The target was a DUF2188 domain-containing protein: MAAWTWRFEKADGTEVEPSLQPDEFTTQGDAESWIGEFFKELAEGGTDQVTLFEDGTKIYGPMSLHQDDPEDEPEV

The starting binder was a nanobody (VHH), numbered sequentially along its chain: QLQLVESGGGLVQAGGSLRLSCTASGSYDSAGWFRQGPGKEREFVAVIIVAIGRTYYVDSVKGRFTISRDNAKNTLYLQMNSLKSEDTAVYYCAATTVDSTGFAYWGKGTRVTVSS

Backbone model:
């Protein structure tokens, strides 16, 4: 049974204690829905970026929870 | 079953641009692009998480490729600029749902060839 987890990081990749601790997820979509619900609180609580893992294998990340360039960032 | 159909691949000169499209038959939680070059394993390119609109790119394409989507058309895009020969690959659209383990839904791919 695969477990999906988020690693919570500062911008330099250093792991941090998040303001919210999730349980392990049983699907990738549930993990993504959870981050969609809480990303603002996580960012306010000191998390800069998140990385998604399946059973310790990185799936993707780090994905920033911030708007690195303010709302006026040029679209590429 | 969620169906994904890619389009927009083709032959392009190095330094050129190309936009890939992926039309989905239903909703998803995240979607992204993978690619497989000749003799290589499939590799991650980019992802968007629908609920937060945040994106992530593999380093080799960062600053050159942009993932986006059009909700009204249920279509995912990959804008590829400043193309290089190493970008030559079959590009796949992939998606997740709350019921799927990982990226469980895949298109058949669209071929991109970058010539010098």
């Amino acid at each position: 049974m695969a477990a999906w987890t988020w690693r919570f990081e500062k911008a330099d990749g250093t792991e941090v204690e998040p303001s919210l601790q999730p349980d392990e997820f049983t699907t990738q979509g549930d993990a993504e829905s959870w981050i969609g619900e809480f990303f603002k609180e996580l960012a306010e609580g000191g998390t800069d970026q998140v990385t998604l893992f399946e059973d310790g294998t990185k799936i993707y990340g780090p994905m920033s929870l911030h708007q690195d360039d303010p709302e006026d960032e040029p679209e590429v | 079953q969620l169906q994904l159909v890619e389009s927009g691949g083709g032959l392009v000169q190095a330094g050129g641009s190309l936009r890939l499209s992926c039309t989905a038959s239903g909703s998803y939680d995240s979607a992204g692009w993978f690619r497989q070059g000749p003799g290589k394993e499939r590799e991650f390119v980019a992802v968007i998480i629908v609920a937060i609109g945040r994106t992530y790119y593999v380093d080799s394409v960062k600053g050159r490729f942009t993932i986006s989507r059009d909700n009204a058309k249920n279509t995912l895009y990959l804008q590829m600029n400043s193309l290089k020969s190493e970008d030559t690959a079959v590009y796949y659209c992939a998606a997740t749902t709350v019921d799927s383990t990982g990226f469980a839904y895949w298109g058949k791919g669209t071929r991109v060839t970058v010539s010098s």

Nothing was measured in a laboratory; every structure and outcome here is a computed prediction.

## Variant 1: D29T/T101Y

Binder Asp29 rested against target Gly29, while binder Thr101 only grazed target Trp4 and Glu54. D29T/T101Y was predicted to strengthen binding greatly, and the variant became the parent sequence. Thr29 kept the glycine contact and added a hydrogen bond to target Glu32, and Tyr101 lay against target Trp4 and Thr27. Removing a negative charge near a glutamate may have helped, as may the added aromatic surface, but the two effects were not separated.

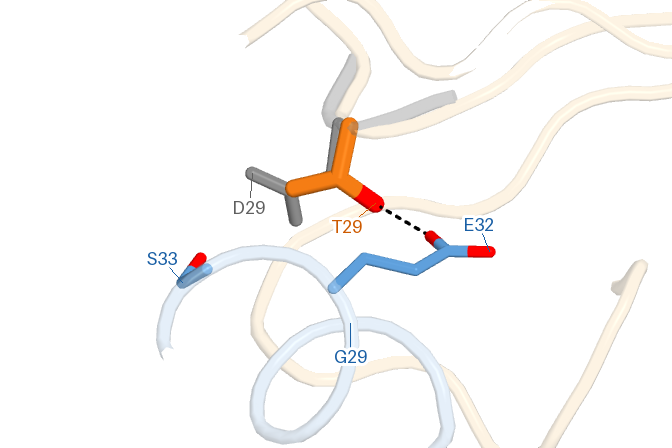
D29T beside target Gly29, Glu32 and Ser33, with the old side chain in gray, the new one in orange and target residues in blue. In every panel, a dashed line is a polar contact in that particular model; the text counts only contacts that most of the models share.

## Variant 2: G102Y

Binder Gly102 made only glancing contact with target Trp4 and Gln28. With G102Y, the modelled association was strongly disfavored relative to the parent sequence, which was kept. No reliable arrangement of the complex emerged. The site may lack room for a ring, or the loop may need a backbone conformation that glycine adopts most easily.

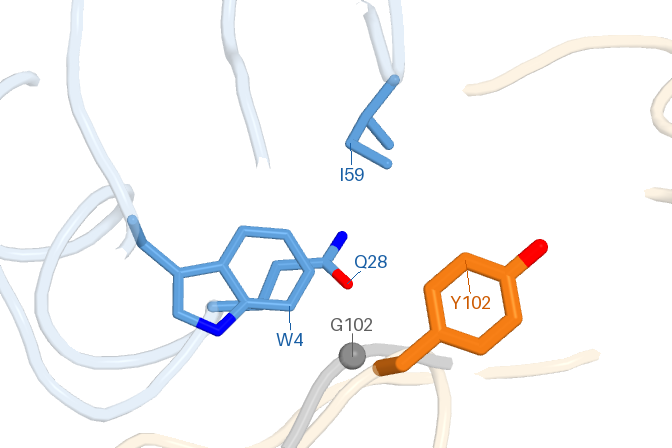
G102Y with target Trp4, Gln28 and Ile59.

## Variant 3: T29N/R54F

Binder Thr29 touched target Gly29 and hydrogen-bonded to Glu32. Binder Arg54 lay against target Met63 and Gln67 and bonded to the backbone of His66. The computed verdict on T29N/R54F was an improved binder, and both replacements were carried forward.

Asn29 hydrogen-bonded to target Ser33 and the Gly29 backbone. Phe54 settled among target Phe39, Met63, Leu65, Gln67 and Asp68, and neighboring binder Thr55 gained hydrogen bonds to target Gln67. This largely nonpolar patch plausibly suited a phenyl ring better than a charged group, although Asn29 may have shared in the gain.

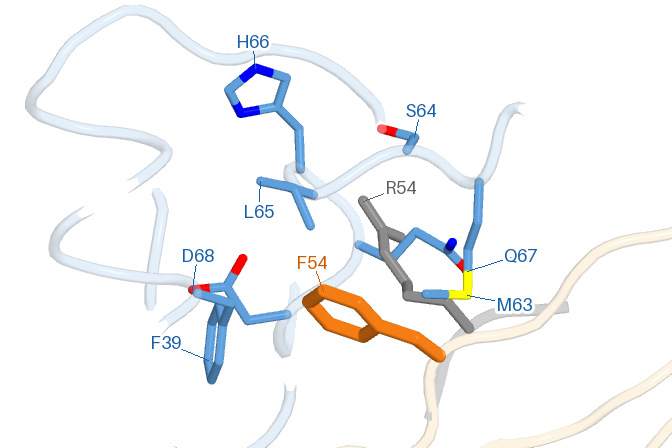
R54F among target residues including Phe39, Met63, Leu65 and Gln67.

## Variant 4: V98R

Binder Val98 hydrogen-bonded to target Thr27 through its own backbone. With V98R, the binder ranked alongside the parent sequence in predicted binding, and valine was retained. Arg98 made the same bond, which suggested that the side chain mattered little here.

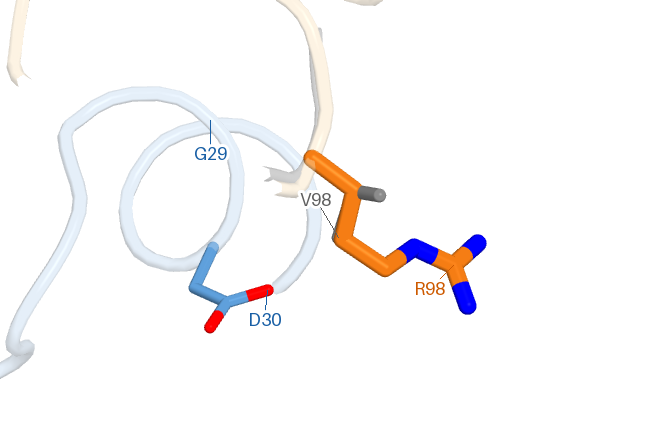
V98R near target Gly29 and Asp30.

## Variant 5: S30R/T97I/Y101R

In the binder, Ser30 hydrogen-bonded to target Glu32, Thr97 brushed target Gly29, and Tyr101 leaned on target Trp4 and Thr27. The prediction for S30R/T97I/Y101R was much worse binding, and the parent sequence stood. The variant could not be placed on the target with confidence. A long arginine might fit poorly where serine made a short hydrogen bond, despite its complementary charge, but no single replacement could be blamed.

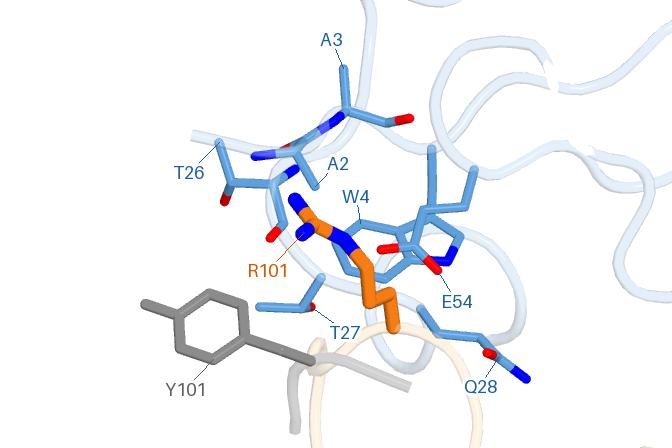
Y101R, laid onto the earlier design's pose, near target Trp4, Thr26, Thr27 and Gln28.

## Variant 6: Y56V

Binder Tyr56 covered target Tyr60, Gly61, Pro62 and Met63 and hydrogen-bonded to the Gly61 backbone. Introduced into this binder, Y56V was a predicted improvement for binding and joined the parent sequence.

Val56 kept three of those neighbors but gave up target Pro62 and the hydrogen bond. Elsewhere, binder Phe103 reached target Ile59, and binder Val98 lost its bond to target Thr27. The local contacts did not explain the gain; perhaps a compact side chain let the binder sit more comfortably against this stretch of the target.

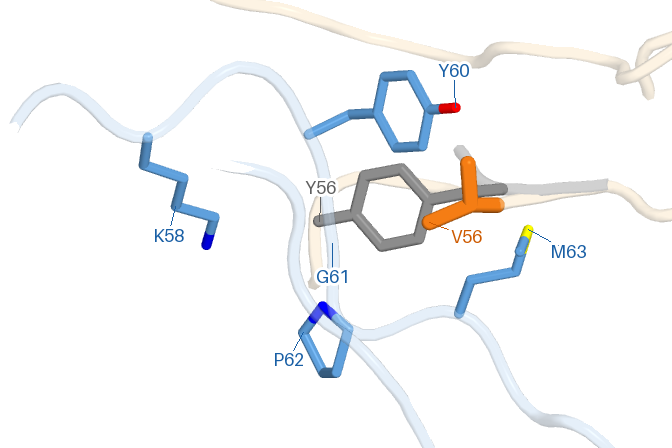
Y56V against target Tyr60, Gly61, Pro62 and Met63.

## Variant 7: V56M

Binder Val56 sat against target Tyr60, Gly61 and Met63. V56M was predicted to weaken binding and was set aside. Met56 touched target Gly61 and Met63 but not Tyr60, although binder Val98 regained its backbone bond to target Thr27. Valine had now outranked two larger residues, suggesting that the site preferred a short, branched side chain.

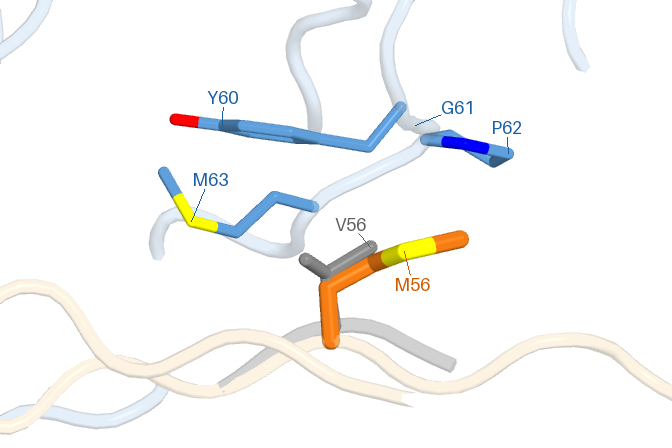
V56M beside target Tyr60, Gly61, Pro62 and Met63.

## Variant 8: N29T/I48V/Y101G

By this stage binder Asn29 only skimmed target Gly29 and Glu32, and binder Ile48 had no consistent target contact. Binder Tyr101 rested on target Trp4, Thr26 and Thr27. For N29T/I48V/Y101G, the computed association was favored over the parent sequence, and all three replacements were adopted.

Thr29 grazed target Glu32, and Val48 still made no steady contact. Gly101 formed a backbone-to-backbone hydrogen bond with target Gln28, to which binder Thr96 also gained a bond. Shedding the ring may have let the loop approach closely enough to pair main chains, though the other two replacements could have contributed.

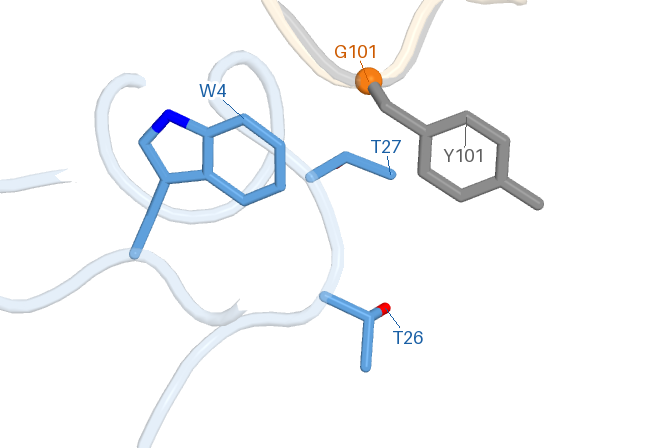
Y101G with target Trp4, Thr26 and Thr27.

## Variant 9: F54M/S100T

Binder Phe54 contacted target Phe39, Met63, Leu65 and Gln67, whereas binder Ser100 scarcely reached target Thr27. The computed verdict on F54M/S100T was an impaired binder, and neither replacement was kept. Thr100 remained marginal, while Met54 lost target Leu65. Hydrogen bonds from binder Thr55 to target Gln67 and from binder Thr96 to target Gln28 also disappeared. A flexible methionine probably covered the patch less well than a flat ring, although it was not tested alone.

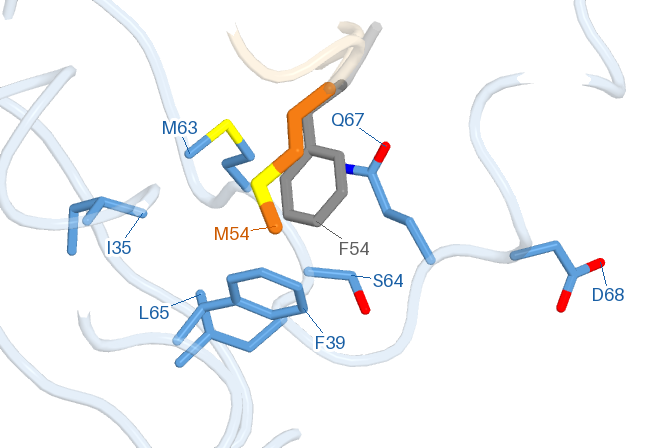
F54M near target Phe39, Met63, Leu65 and Gln67.

## Variant 10: V56Y/S100Q/G101M

Binder Val56 met target Tyr60, Gly61 and Met63, binder Ser100 brushed target Thr27, and binder Gly101 paired backbones with target Gln28. With V56Y/S100Q/G101M, predicted binding ranked far below that of the parent sequence, which was retained.

Tyr56 recovered its former contacts, but Gln100 and Met101 touched the target only lightly, and the backbone pairing was gone. Binder Phe44, Thr96 and Phe103 lost their links to target Gly61, Gln28 and Ile59, respectively. Added bulk at two sites may have kept the surfaces from closing.

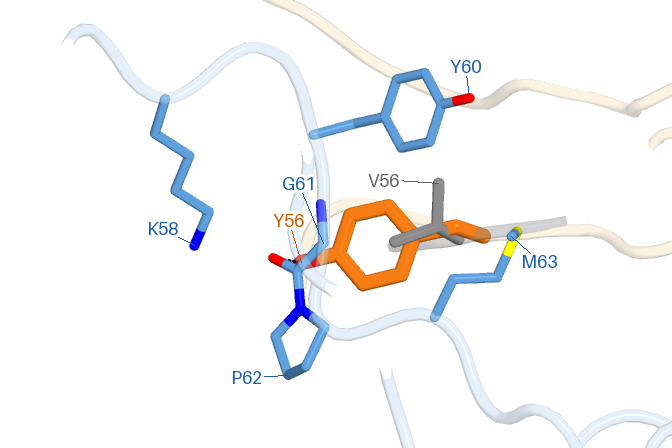
V56Y with target Lys58, Tyr60, Gly61, Pro62 and Met63.

## Variant 11: F103L

Binder Phe103 nestled against target Gln28, Ile59 and Tyr60. The prediction for F103L was worse binding, so phenylalanine stayed. Leu103 lost this packing and made only a backbone hydrogen bond to target Gln28, while binder Gly101 gained one to target Trp4. The broad ring apparently bridged the target's helix and strand in a way that leucine could not.

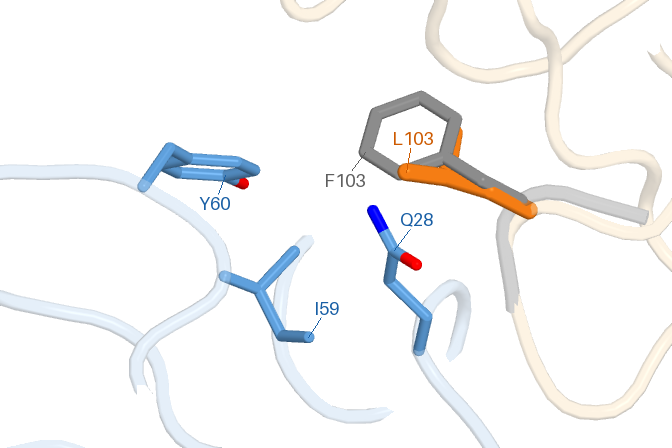
F103L among target Gln28, Ile59 and Tyr60.

## Variant 12: F54M/V56Y

Binder Phe54 lay on target Phe39, Met63, Leu65 and Gln67, and binder Val56 on target Tyr60, Gly61 and Met63. Introduced together, F54M/V56Y were a large setback for modelled binding and were dropped.

Met54 kept the same partners and Tyr56 regained its bond to target Gly61, but the binder shifted. Although binder Thr29 and Ile49 gained contacts, binder Phe44 left target Gly61 and binder Gly101 lost its pairing with target Gln28. The tyrosine may have made its local bond at the expense of the overall fit.

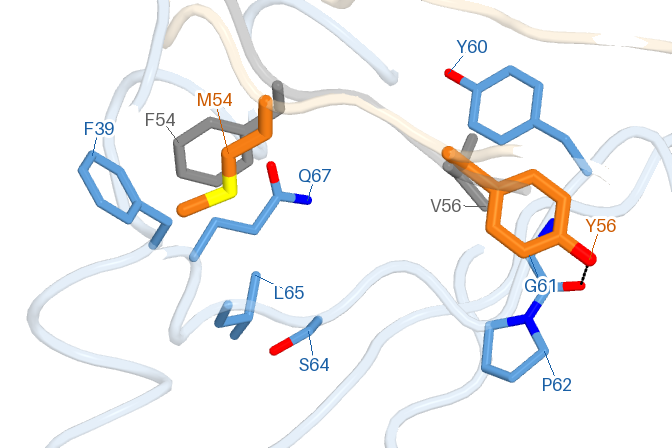
F54M/V56Y near target Phe39, Tyr60, Gly61, Leu65 and Gln67.

## Variant 13: V56Y/G101N

Binder Val56 touched target Tyr60, Gly61 and Met63, and binder Gly101 bonded to the backbone of target Gln28. V56Y/G101N was predicted to weaken binding greatly, leaving the parent sequence in place. Tyr56 made its usual contacts, and Asn101 touched and hydrogen-bonded to target Trp4. The binder again shifted, losing the bonds from positions 96 and 101 to target Gln28 and the contact of Phe44 with target Gly61. The new hydrogen bonds seemingly did not compensate for the altered seating.

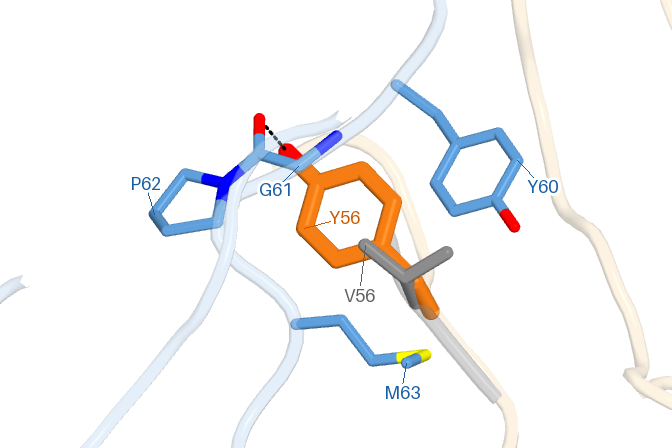
V56Y against target Tyr60, Gly61, Pro62 and Met63.

## Variant 14: F54L/G101Y

Binder Phe54 spanned target Phe39, Met63, Leu65 and Gln67, while binder Gly101 paired with target Gln28. For F54L/G101Y, the modelled association was strongly disfavored, and the parent sequence was kept. Leu54 fell short of target Leu65, and Tyr101 traded the backbone bond for contact with target Trp4 and Thr27. Tyrosine had been tolerated here in earlier parent sequences, so the size of the loss may have reflected both sites weakening at once.

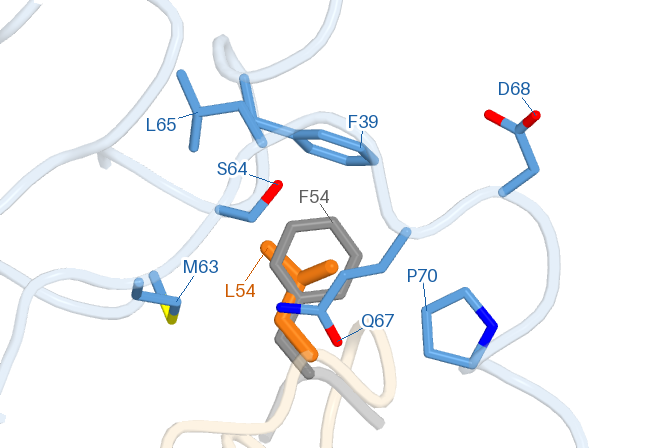
F54L beside target Phe39, Met63, Leu65 and Gln67.

## Variant 15: F54Y/T55Q/F103V

In the binder, Phe54 occupied the patch around target Phe39, Thr55 hydrogen-bonded to target Gln67, and Phe103 met target Gln28, Ile59 and Tyr60. The prediction for F54Y/T55Q/F103V was far worse binding, and the variant was discarded. No dependable complex was available to explain it. A hydroxyl in a nonpolar patch, a longer polar side chain at 55 and the loss of the ring at 103 were all possible causes.

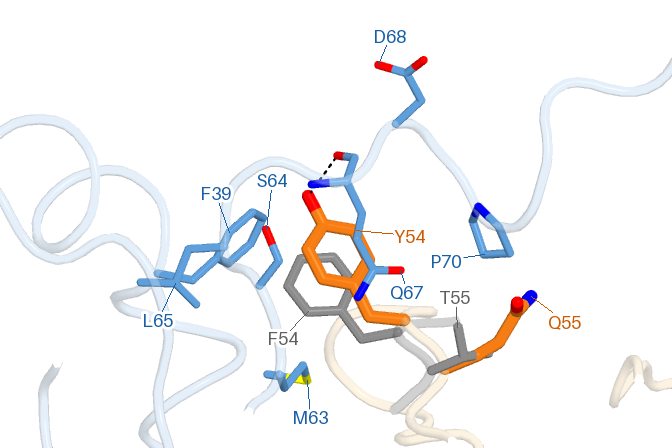
F54Y/T55Q with target Phe39, Met63, Leu65 and Gln67.

## Variant 16: V47W/F54Y/G102F

Binder Val47 touched target Tyr60, binder Phe54 covered the patch around target Phe39, and binder Gly102 skimmed target Trp4 and Gln28. With V47W/F54Y/G102F, the binder ranked far below the parent sequence in computed binding and was not kept. Its position on the target was uncertain. All three replacements added bulk, so crowding was plausible, particularly as a ring at 102 had already fared badly alone.

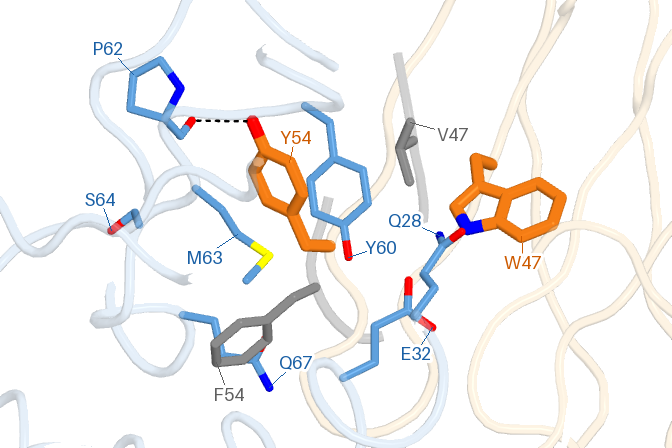
V47W/F54Y near target Gln28, Glu32, Tyr60, Met63 and Gln67.

## Variant 17: I52H/G101N

Binder Ile52 rested on Gly36 in the target's helix, and binder Gly101 paired backbones with target Gln28. The prediction for I52H/G101N was worse binding, and the parent sequence stood. His52 touched target Phe39 instead. Asn101 lay against target Trp4 and Thr27 and hydrogen-bonded to Trp4 and the Thr26 backbone, while binder Ile49 and Phe54 gained target Tyr60 and Ile35, respectively. These additions did not explain the decline, which may have come from losing the close approach to target Gln28 or Gly36.

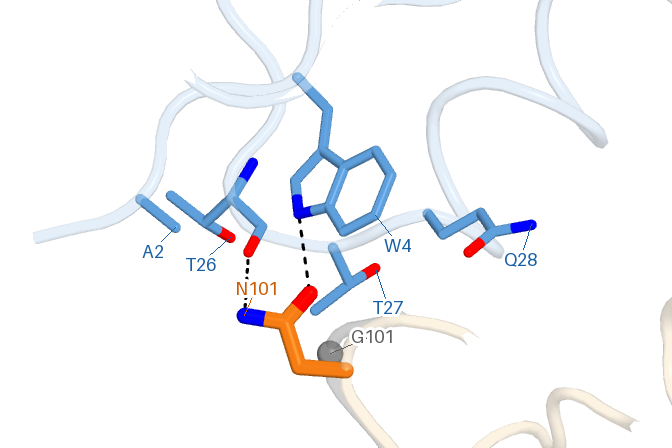
G101N beside target Trp4, Thr26, Thr27 and Gln28.

## The resulting design

Variant 8 was the best overall. It differed from the start by D29T/I48V/R54F/Y56V/T101G, ranked far above it in predicted binding and had a confidently modelled interface.

Its sequence was: QLQLVESGGGLVQAGGSLRLSCTASGSYTSAGWFRQGPGKEREFVAVVIVAIGFTVYVDSVKGRFTISRDNAKNTLYLQMNSLKSEDTAVYYCAATTVDSGGFAYWGKGTRVTVSS

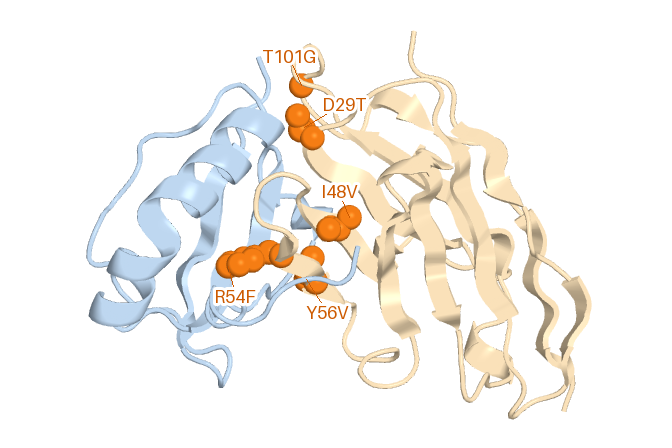
The whole final complex, with the target in pale blue, the binder in pale orange and side chains that differ from the start as orange spheres.

The predictions favored a binder with two phenylalanines: Phe54 on target Phe39, Met63, Leu65 and Gln67, and Phe103 across target Gln28, Ile59 and Tyr60. Between them, a compact Val56 was preferred against target Tyr60, Gly61 and Met63, with further nonpolar contact from binder Phe44, Val47, Ile49 and Ile52. Small binder residues supplied the hydrogen bonds: Ser30 to target Glu32, Thr55 to target Gln67, and Thr96 and the Gly101 backbone to target Gln28.

Single replacements argued against tyrosine or methionine at binder position 56, tyrosine at 102 and leucine at 103. Combined replacements suggested, less directly, avoiding substitutes for Phe54 or Gly101. Overall, the predictions favored a close fit, and extra contacts from larger side chains often failed to improve on it.